Designing a minibinder for TsaE

Target, the tRNA threonylcarbamoyladenosine biosynthesis protein TsaE from Chloroflexota: MAILEPLSIECASHSETQTQRLGARLGALLPRHAVIALHGPLGAGKTSFARGVGAGWGAEQPLRSPTFTLVQAHHRRRDDAVLYHIDLYRVEDERDLASLGLEEILDDENSACLIEWPERAPGLIPPEAIHVKLALVSDTRRQLTFSTQDAQTWQVLLAFRKSAFGV

Starting binder, 84 residues: MTKLYIDVFEFDDGELDLAVSPEGSPDYSATYDESDFPPGAQITVTVDDDGNVVKVENVSPAAKKFADKLIAEGVAIYKAAKAR

In silico complex, binder last:
């Protein structure tokens, strides 16, 4: 199968809890090395989705948006994999990211990354990233778009779309 | 006792997915087909070790008219996934 641009899956969420469960569905299917870039305005449900991803992935503690540290590492019981929750909202200069070691984190094959506000550092986002865009439709309804440019990453999204879970 | 979250998701090609999510587990079960259920329907059920429903809660407005059928189908999906 070849990647065709754009390749995407769109889904509607009708509640904060549905947004969280969509996150958990994706989190359960992530390979050890994965990058999720979360797009959307404040209030679109990024925090609920991130919490879901952490739960589905198996994080021992709930994901909470990093505040002052920009980066938070999460672990799970079944292996030595790490999930990094990265919030770039406060980043103004891409050069400041080098002091935080983000390039090393993103290159680490034993880690997955969940990045909020990826537009603050577009050069960090690899081509194999899963892009998740959340858009407000109404008070309770959100539109989520899942896309990637990478053929192997697209297989993760196809599994996310289909019902064959085996985690 | 296991708590199951049952959701109907809508995809932009008009297909509805009935998903079952066990509480406290990374494992999720779902089906991908057209469904009679309205999008956004949600129900929470608690099942015993044999899969019998012992509690129903958090029935969303969209699920009210279809609750019995939604529960039956969701529990069936859970049982099938557990047997694998």
């Amino acid at each position: 199968m070849a990647i065709l641009e754009p390749l995407s899956i769109e889904c509607a969420s009708h509640s904060e809890t549905q947004t969280q469960r969509l996150g958990a569905r994706l989190g359960a299917l992530l390979p050890r090395h994965a990058v999720i870039a979360l797009h959307g305005p404040l209030g679109a449900g990024k925090t609920s989705f991130a919490r879901g991803v952490g739960a589905g992935w198996g994080a021992e503690q709930p994901l909470r948006s990093p505040t002052f540290t920009l980066v938070q590492a999460h672990h799970r019981r079944r292996d030595d994999a790490v999930l990094y929750h990265i919030d770039l909202y406060r980043v103004e200069d891409e050069r400041d990211l080098a002091s935080l070691g983000l390039e090393e984190i993103l290159d680490d094959e034993n880690s997955a990354c969940l990045i909020e506000w990826p537009e603050r550092a577009p050069g960090l986002i690899p081509p194999e990233a899963i892009h998740v865009k959340l858009a407000l439709v109404s008070d309770t309804r959100r539109q989520l778009t899942f896309s990637t440019q990478d053929a192997q990453t697209w297989q993760v999204l196809l599994a996310f779309r289909k019902s064959a879970f085996g985690v | 006792m296991t708590k199951l979250y049952i959701d109907v998701f809508e995809f932009d090609d008009g297909e509805l997915d009935l998903a079952v999510s066990p509480e406290g587990s990374p494992d999720y079960s779902a089906t991908y087909d057209e469904s009679d259920f309205p999008p956004g329907a949600q129900i929470t059920v608690t099942v015993d070790d044999d899969g019998n429903v012992v509690k129903v809660e958090n029935v969303s407005p969209a699920a009210k008219k279809f609750a019995d059928k939604l529960i039956a189908e969701g529990v069936a999906i859970y049982k099938a996934a557990k047997a694998r």

The site spans a target strand (Ile9 to Ala12), a helix carrying Gln18, Arg21, Leu22 and Arg25, and the C-terminal region around Arg161. The binder's first strand runs along the target strand, while its other strands face the helix and C-terminus.

All structures and binding outcomes here are computed, not measured. Each variant carries binder mutations made in the reference, the best design so far.

1. Problem: Is the target predicted to be bound less tightly after mutating aspartate 7 to glutamine and tyrosine 28 to phenylalanine? Solution: Yes, far less, with no reliable pose. In the reference, first-strand Asp7 bonds to target Gln18 and Arg21, and third-strand Tyr28 rests against target Arg25. Glutamine cannot keep the salt bridge to Arg21, a plausible cost, though the lost tyrosine hydroxyl may also matter.

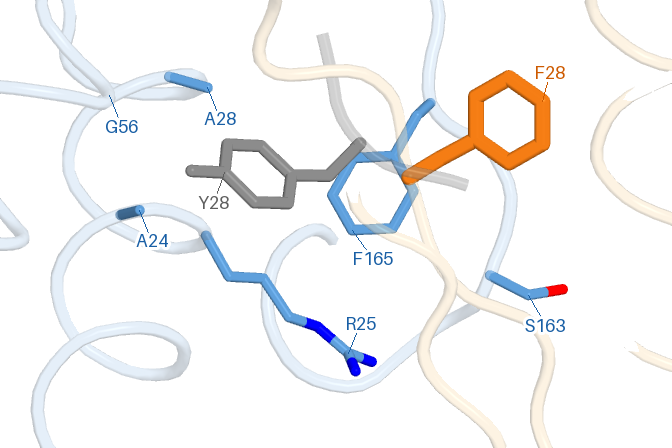
Tyrosine 28 to phenylalanine, overlaid on the reference pose near target Arg25 and Ser163, with the old side chain gray, the new orange and target residues blue. Throughout, dashed lines are the polar contacts of just the one model drawn; only those that persist from model to model count as bonds in the text.

2. Problem: What do alanine 19 to threonine and alanine 41 to valine do to predicted affinity? Solution: They lower it sharply, leaving no dependable pose. These strand alanines only graze target Arg25 and Gln18, respectively. Branched side chains may crowd the interface, but such slight contacts cannot settle the cause.

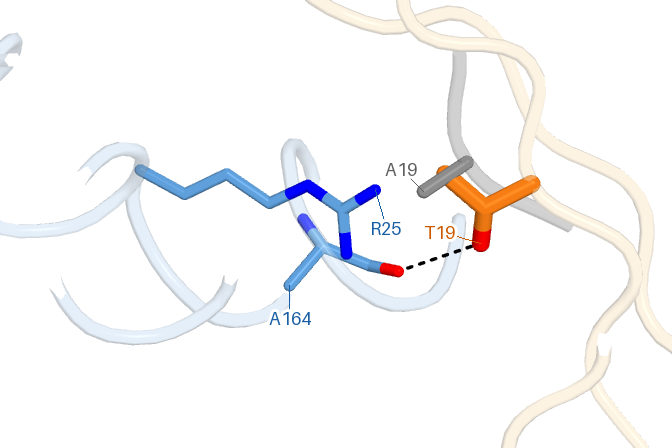
Alanine 19 to threonine, near target Arg25 and Ala164.

3. Problem: Is the variant with alanine 30 to lysine and proline 39 to alanine predicted to bind better, worse or the same? Solution: Worse. The third-strand backbone at Ala30 hydrogen-bonds to target Ser163, whereas Lys30 finds no lasting partner. Loop position 39 skims target His14 either way. New bonds form elsewhere, but lysine may be unwelcome so near the target's arginines.

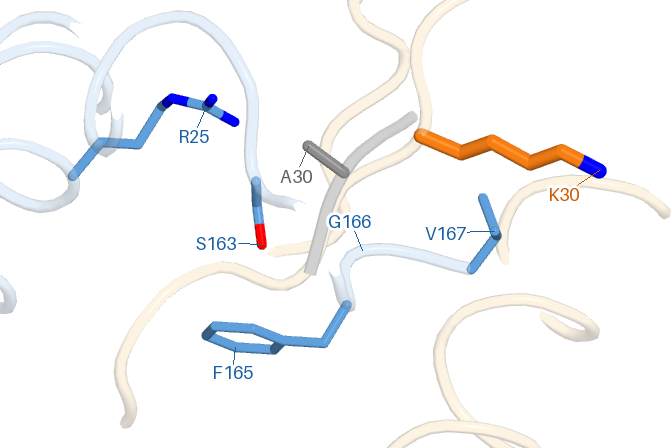
Alanine 30 to lysine, near target Arg25 and Ser163.

4. Problem: Are aspartate 12 to lysine and glutamate 15 to glutamine likely to hurt the interaction? Solution: No, they are predicted to help. Loop residue Asp12 sits beside target Glu10, negative against negative; lysine keeps the backbone hydrogen bond and removes that repulsion. On the second strand, Gln15 trades a salt bridge with target Arg161 for a hydrogen bond and packing. Binder Phe11 also reaches target Phe160. Charge relief is a likely contributor, although neither mutation is tested alone. This variant becomes the reference.

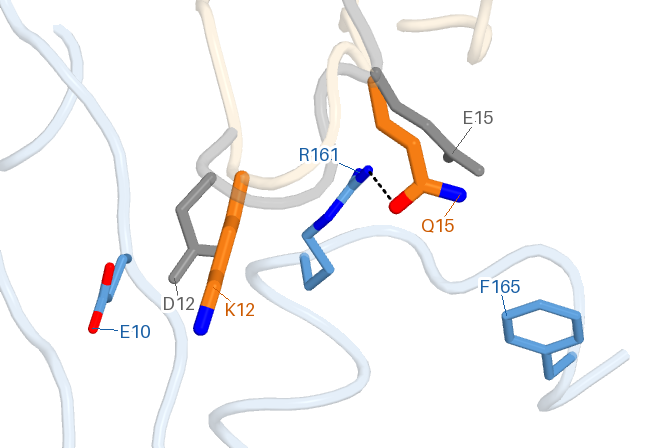
Aspartate 12 to lysine and glutamate 15 to glutamine, with target Glu10 and Arg161.

5. Problem: Should we expect looser binding after phenylalanine 11 to leucine and glycine 40 to serine? Solution: Yes, much looser, and no credible pose emerges. First-strand Phe11 nestles among target Ile9, Cys11, Phe160 and Arg161, a space leucine may underfill. Fourth-strand Gly40 lies just within reach of target His14 and Gln18, so serine could also interfere.

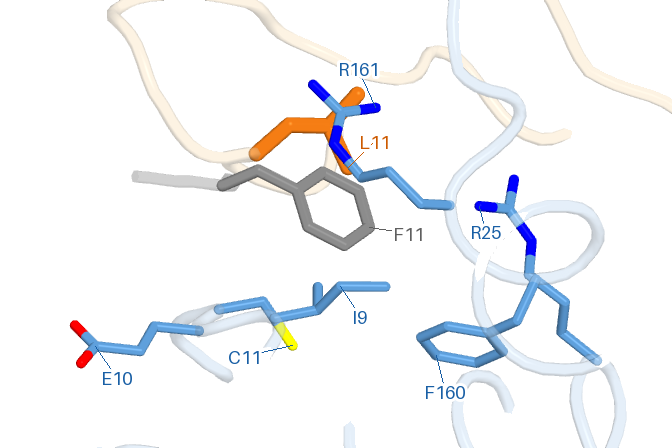
Phenylalanine 11 to leucine, overlaid on the reference pose near target Ile9, Cys11, Phe160 and Arg161.

6. Problem: How do glutamate 10 to lysine and alanine 19 to valine affect modelled affinity? Solution: It falls steeply, and the pose is uncertain. First-strand Glu10 pairs its backbone with target Ala12, hydrogen-bonds to target His14 and forms a salt bridge with target Arg141. Lysine would bring like charges together there, while valine again puts a branched side chain near target Arg25. Either could be responsible.

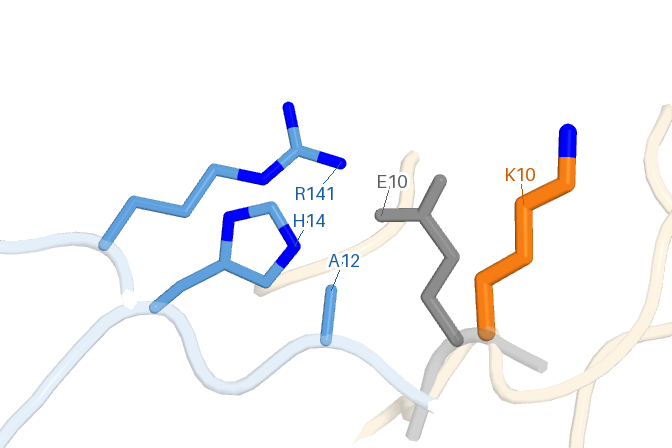
Glutamate 10 to lysine, overlaid on the reference pose near target Ala12, His14 and Arg141.

7. Problem: Does glutamate 10 to aspartate with phenylalanine 11 to asparagine make predicted binding better, worse or the same? Solution: Far worse, without a trustworthy pose. Aspartate keeps the charge facing target Arg141 but shortens its reach. Asparagine puts a small polar group against the largely hydrophobic patch around target Ile9. Both residues also tend to favor strands less than those they replace.

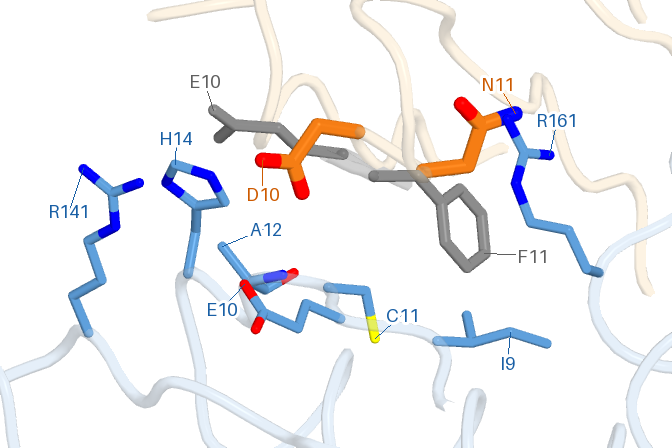
Glutamate 10 to aspartate and phenylalanine 11 to asparagine, overlaid on the reference pose near target Ile9, Cys11 and Arg141.

8. Problem: Are phenylalanine 11 to leucine and proline 26 to glutamate likely to harm the interaction? Solution: Yes, they are predicted to weaken it. The pose shifts, and Leu11 leaves the phenylalanine's partners for target Phe165. Loop residue Pro26 leans on target Ala28, but glutamate makes no stable contact. Binder Asp17 also loses its salt bridge to target Arg25. Both leucine variants suggest that the ring helps hold the binder in place.

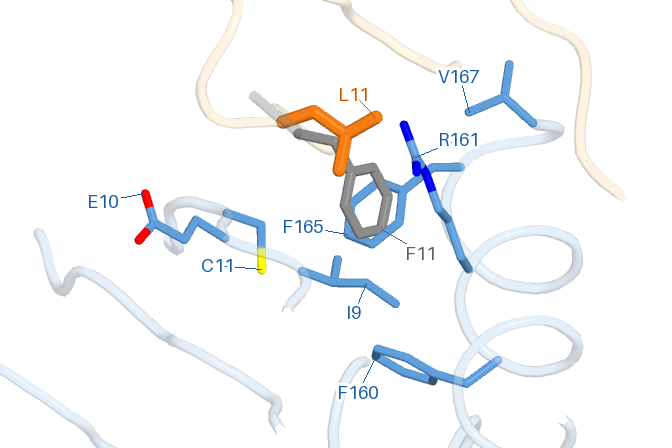
Phenylalanine 11 to leucine, with target Ile9, Cys11, Phe160 and Phe165.

9. Problem: Will the target be held less tightly after phenylalanine 11 to tryptophan and glycine 40 to glutamate? Solution: Yes, far less in the prediction. Tryptophan keeps all of phenylalanine's partners, and Glu40 now lies against target His14. However, binder Asp17 loses target Arg25, and binder Pro26 loses target Ala28. Either larger residue might nudge the sheet, but the contacts do not explain so large a drop.

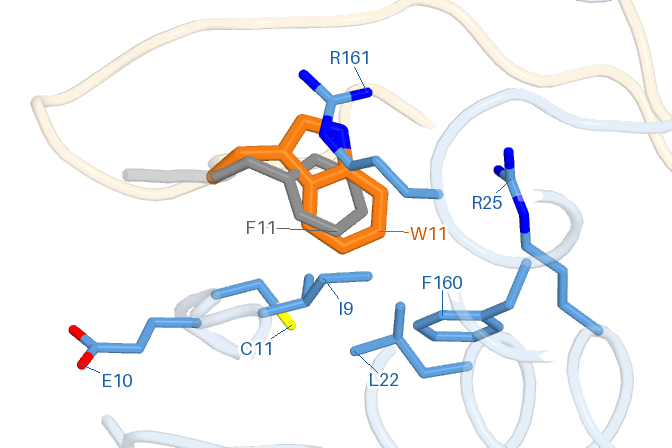
Phenylalanine 11 to tryptophan, among target Ile9, Cys11, Phe160 and Arg161.

10. Problem: What do glutamate 10 to alanine and threonine 31 to glutamine do to predicted affinity? Solution: They raise it greatly. Ala10 gives up the bonds to target His14 and Arg141 but keeps its backbone pairing with target Ala12. Third-strand position 31 only brushes target Arg161, before and after. Elsewhere, binder Lys12 gains a salt bridge to target Glu10, binder Asp13 gains one to target Arg161, and the binder's Gly40 backbone bonds to target Gln18. A small residue may let the strand settle better, though the credit cannot be divided between the mutations. This variant is the new reference.

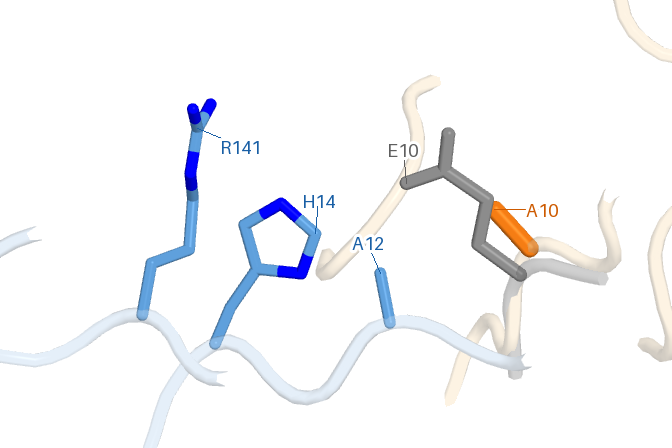
Glutamate 10 to alanine, with target Ala12, His14 and Arg141.

11. Problem: Is the variant with alanine 10 to asparagine and alanine 30 to methionine expected to bind better, worse or the same? Solution: Much worse. The binder adopts a different pose, in which Asn10 bonds to the backbone of target Ala59 instead of Ala12. Position 30 has no persistent contact as either residue. Asparagine may disturb the strand pairing, although methionine could contribute.

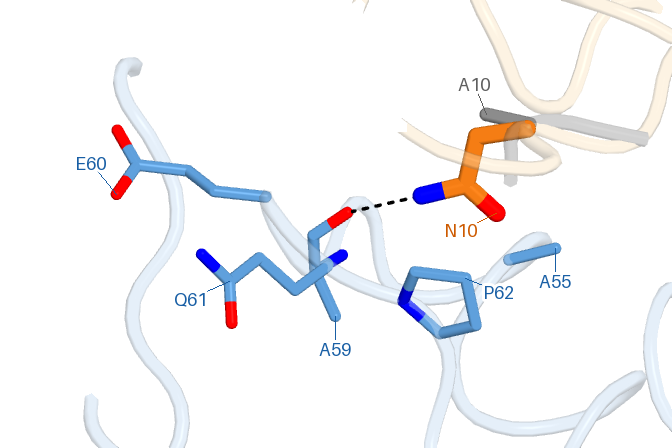
Alanine 10 to asparagine, with the old binder laid onto the new pose near target Ala59 and Glu60.

12. Problem: Are aspartate 27 to tyrosine and glutamine 31 to glycine likely to hurt the interaction? Solution: Yes, badly, by prediction. Loop residue Asp27 forms a salt bridge with target Arg25, which tyrosine merely lies against. Gly31 loses a faint contact with target Arg161 and may loosen its strand. The bonds from binder Val8 to target Gln18 and binder Asp17 to target Arg161 also disappear.

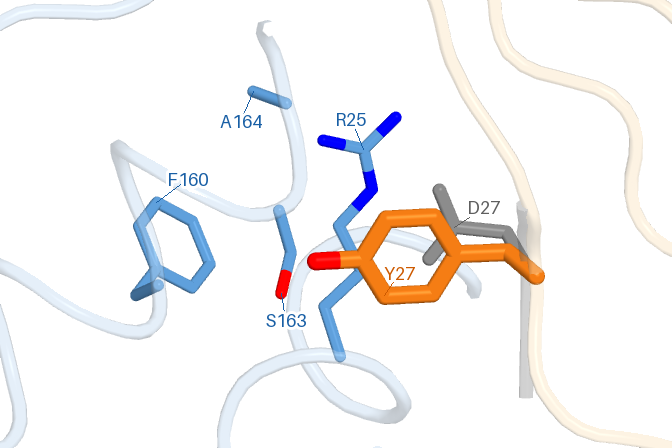
Aspartate 27 to tyrosine, beside target Arg25.

13. Problem: Is binding predicted to loosen after aspartate 17 to arginine and glutamine 42 to methionine? Solution: Yes, greatly. Second-strand Asp17 bridges target Arg25 and Arg161; arginine, probably repelled by both, lies against target Phe165 instead. Fourth-strand Met42 packs against the target helix but loses glutamine's hydrogen bonds to Ser15 and Thr17. The pose shifts, drawing binder Phe11 away from target Ile9 and Cys11.

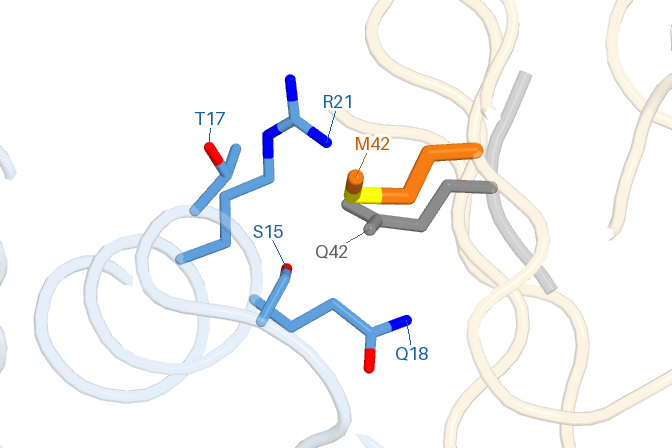
Glutamine 42 to methionine, near target Ser15, Thr17 and Gln18.

14. Problem: What happens to computed affinity with phenylalanine 9 to leucine and lysine 12 to arginine? Solution: It drops sharply, with no convincing pose. First-strand Phe9 covers target Gln18 and Leu22, and leucine offers less surface. Arginine preserves the charge that pairs Lys12 with target Glu10, making the lost ring the likelier, though unproven, cause.

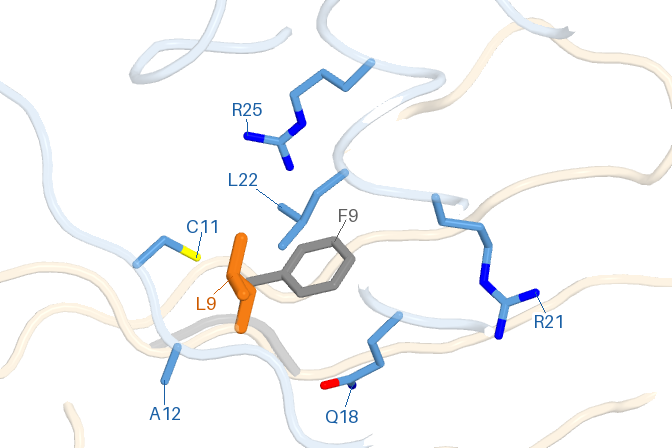
Phenylalanine 9 to leucine, overlaid on the reference pose near target Gln18 and Leu22.

15. Problem: Do serine 21 to glutamine and aspartate 27 to methionine leave predicted binding better, worse or the same? Solution: Far worse. Second-strand position 21 remains at the fringe, near target Arg21. Met27 lies against target Arg21 and Arg25 but forms no salt bridge, and binder Pro26 loses target Ala28, as it does with Tyr27. Together, these variants suggest that packing cannot replace the negative charge here.

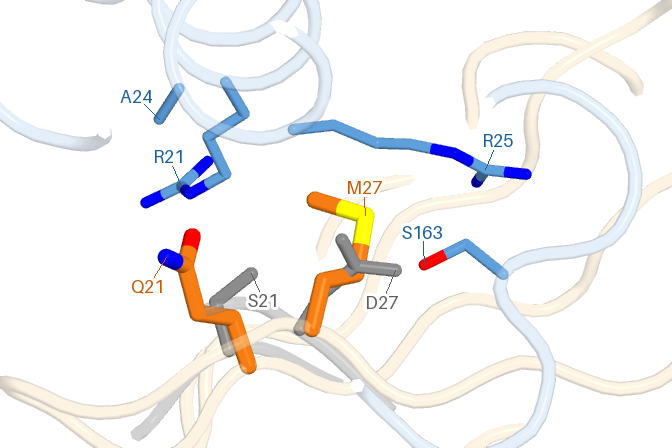
Serine 21 to glutamine and aspartate 27 to methionine, near target Arg21, Ala24 and Arg25.

16. Problem: Are valine 8 to alanine and isoleucine 77 to tyrosine likely to damage the interaction? Solution: Yes, the predicted damage is severe, and no pose is reliable. First-strand Val8 bonds to target Gln18 through its backbone, which alanine could also do, and helical Ile77 makes no regular target contact. The contacts offer no explanation; the binder's own fold may suffer.

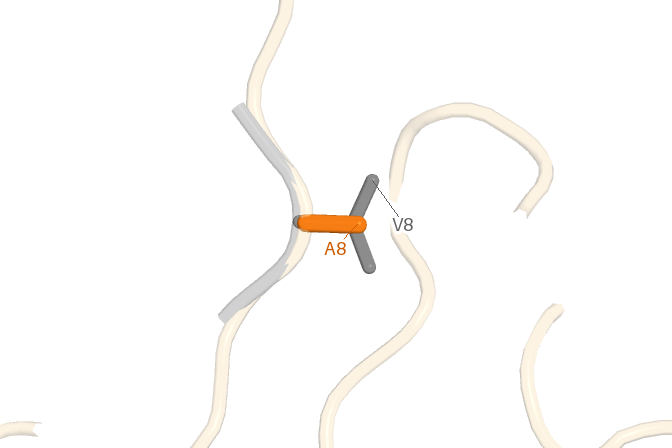
Valine 8 to alanine, overlaid on the reference pose, with no target residue close enough to draw.

17. Problem: Will the target be bound less tightly after alanine 10 to aspartate and phenylalanine 11 to isoleucine? Solution: Yes, far less in the model, which finds no secure pose. Aspartate may unsettle the backbone pairing with target Ala12, and isoleucine lacks the flat ring that fits between target Ile9 and Phe160.

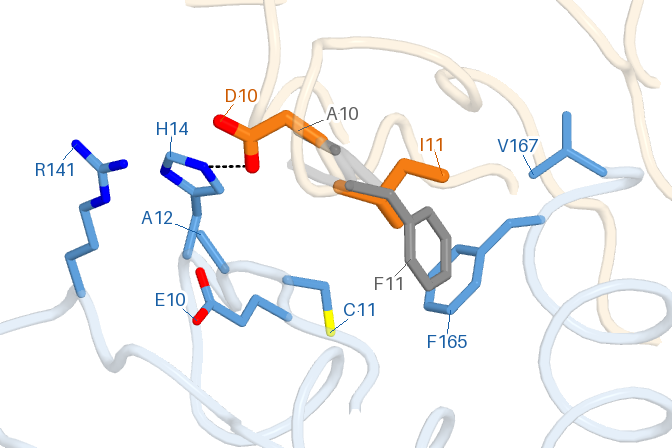
Alanine 10 to aspartate and phenylalanine 11 to isoleucine, overlaid on the reference pose near target Cys11, Ala12 and Arg141.

The best design is variant 10, which has a confidently modelled interface and is predicted to bind far better than the start. It carries glutamate 10 to alanine, aspartate 12 to lysine, glutamate 15 to glutamine and threonine 31 to glutamine.

Final binder: MTKLYIDVFAFKDGQLDLAVSPEGSPDYSAQYDESDFPPGAQITVTVDDDGNVVKVENVSPAAKKFADKLIAEGVAIYKAAKAR

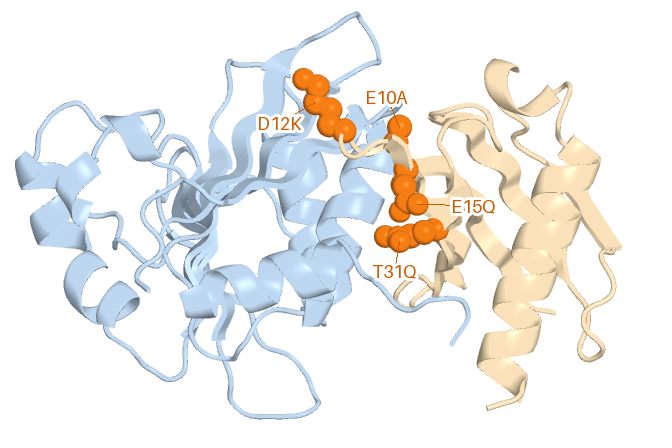
The final complex, with the target pale blue, the binder pale orange and side chains that differ from the start as orange spheres.

Because every mutation comes paired with another, preferences at single positions are inferences. The predictions favor a first strand whose backbone pairs with target Ala12 and Glu10, with a small alanine at binder position 10 and lysine at 12 facing the target's Glu10. They favor phenylalanine at 9, over target Gln18 and Leu22, and at 11, among target Ile9, Cys11, Phe160 and Arg161. Acidic residues at binder positions 7, 13, 17 and 27 suit the target's Arg21, Arg25 and Arg161, while binder Gln42 supplies hydrogen bonds to target Ser15 and Thr17.

The predictions disfavor replacing either phenylalanine, removing the negative charge at 7, 17 or 27, and placing lysine, aspartate or asparagine at 10. They also favor keeping binder positions 19, 30, 40 and 41 small, and leaving Val8, Pro26 and Ile77 in place.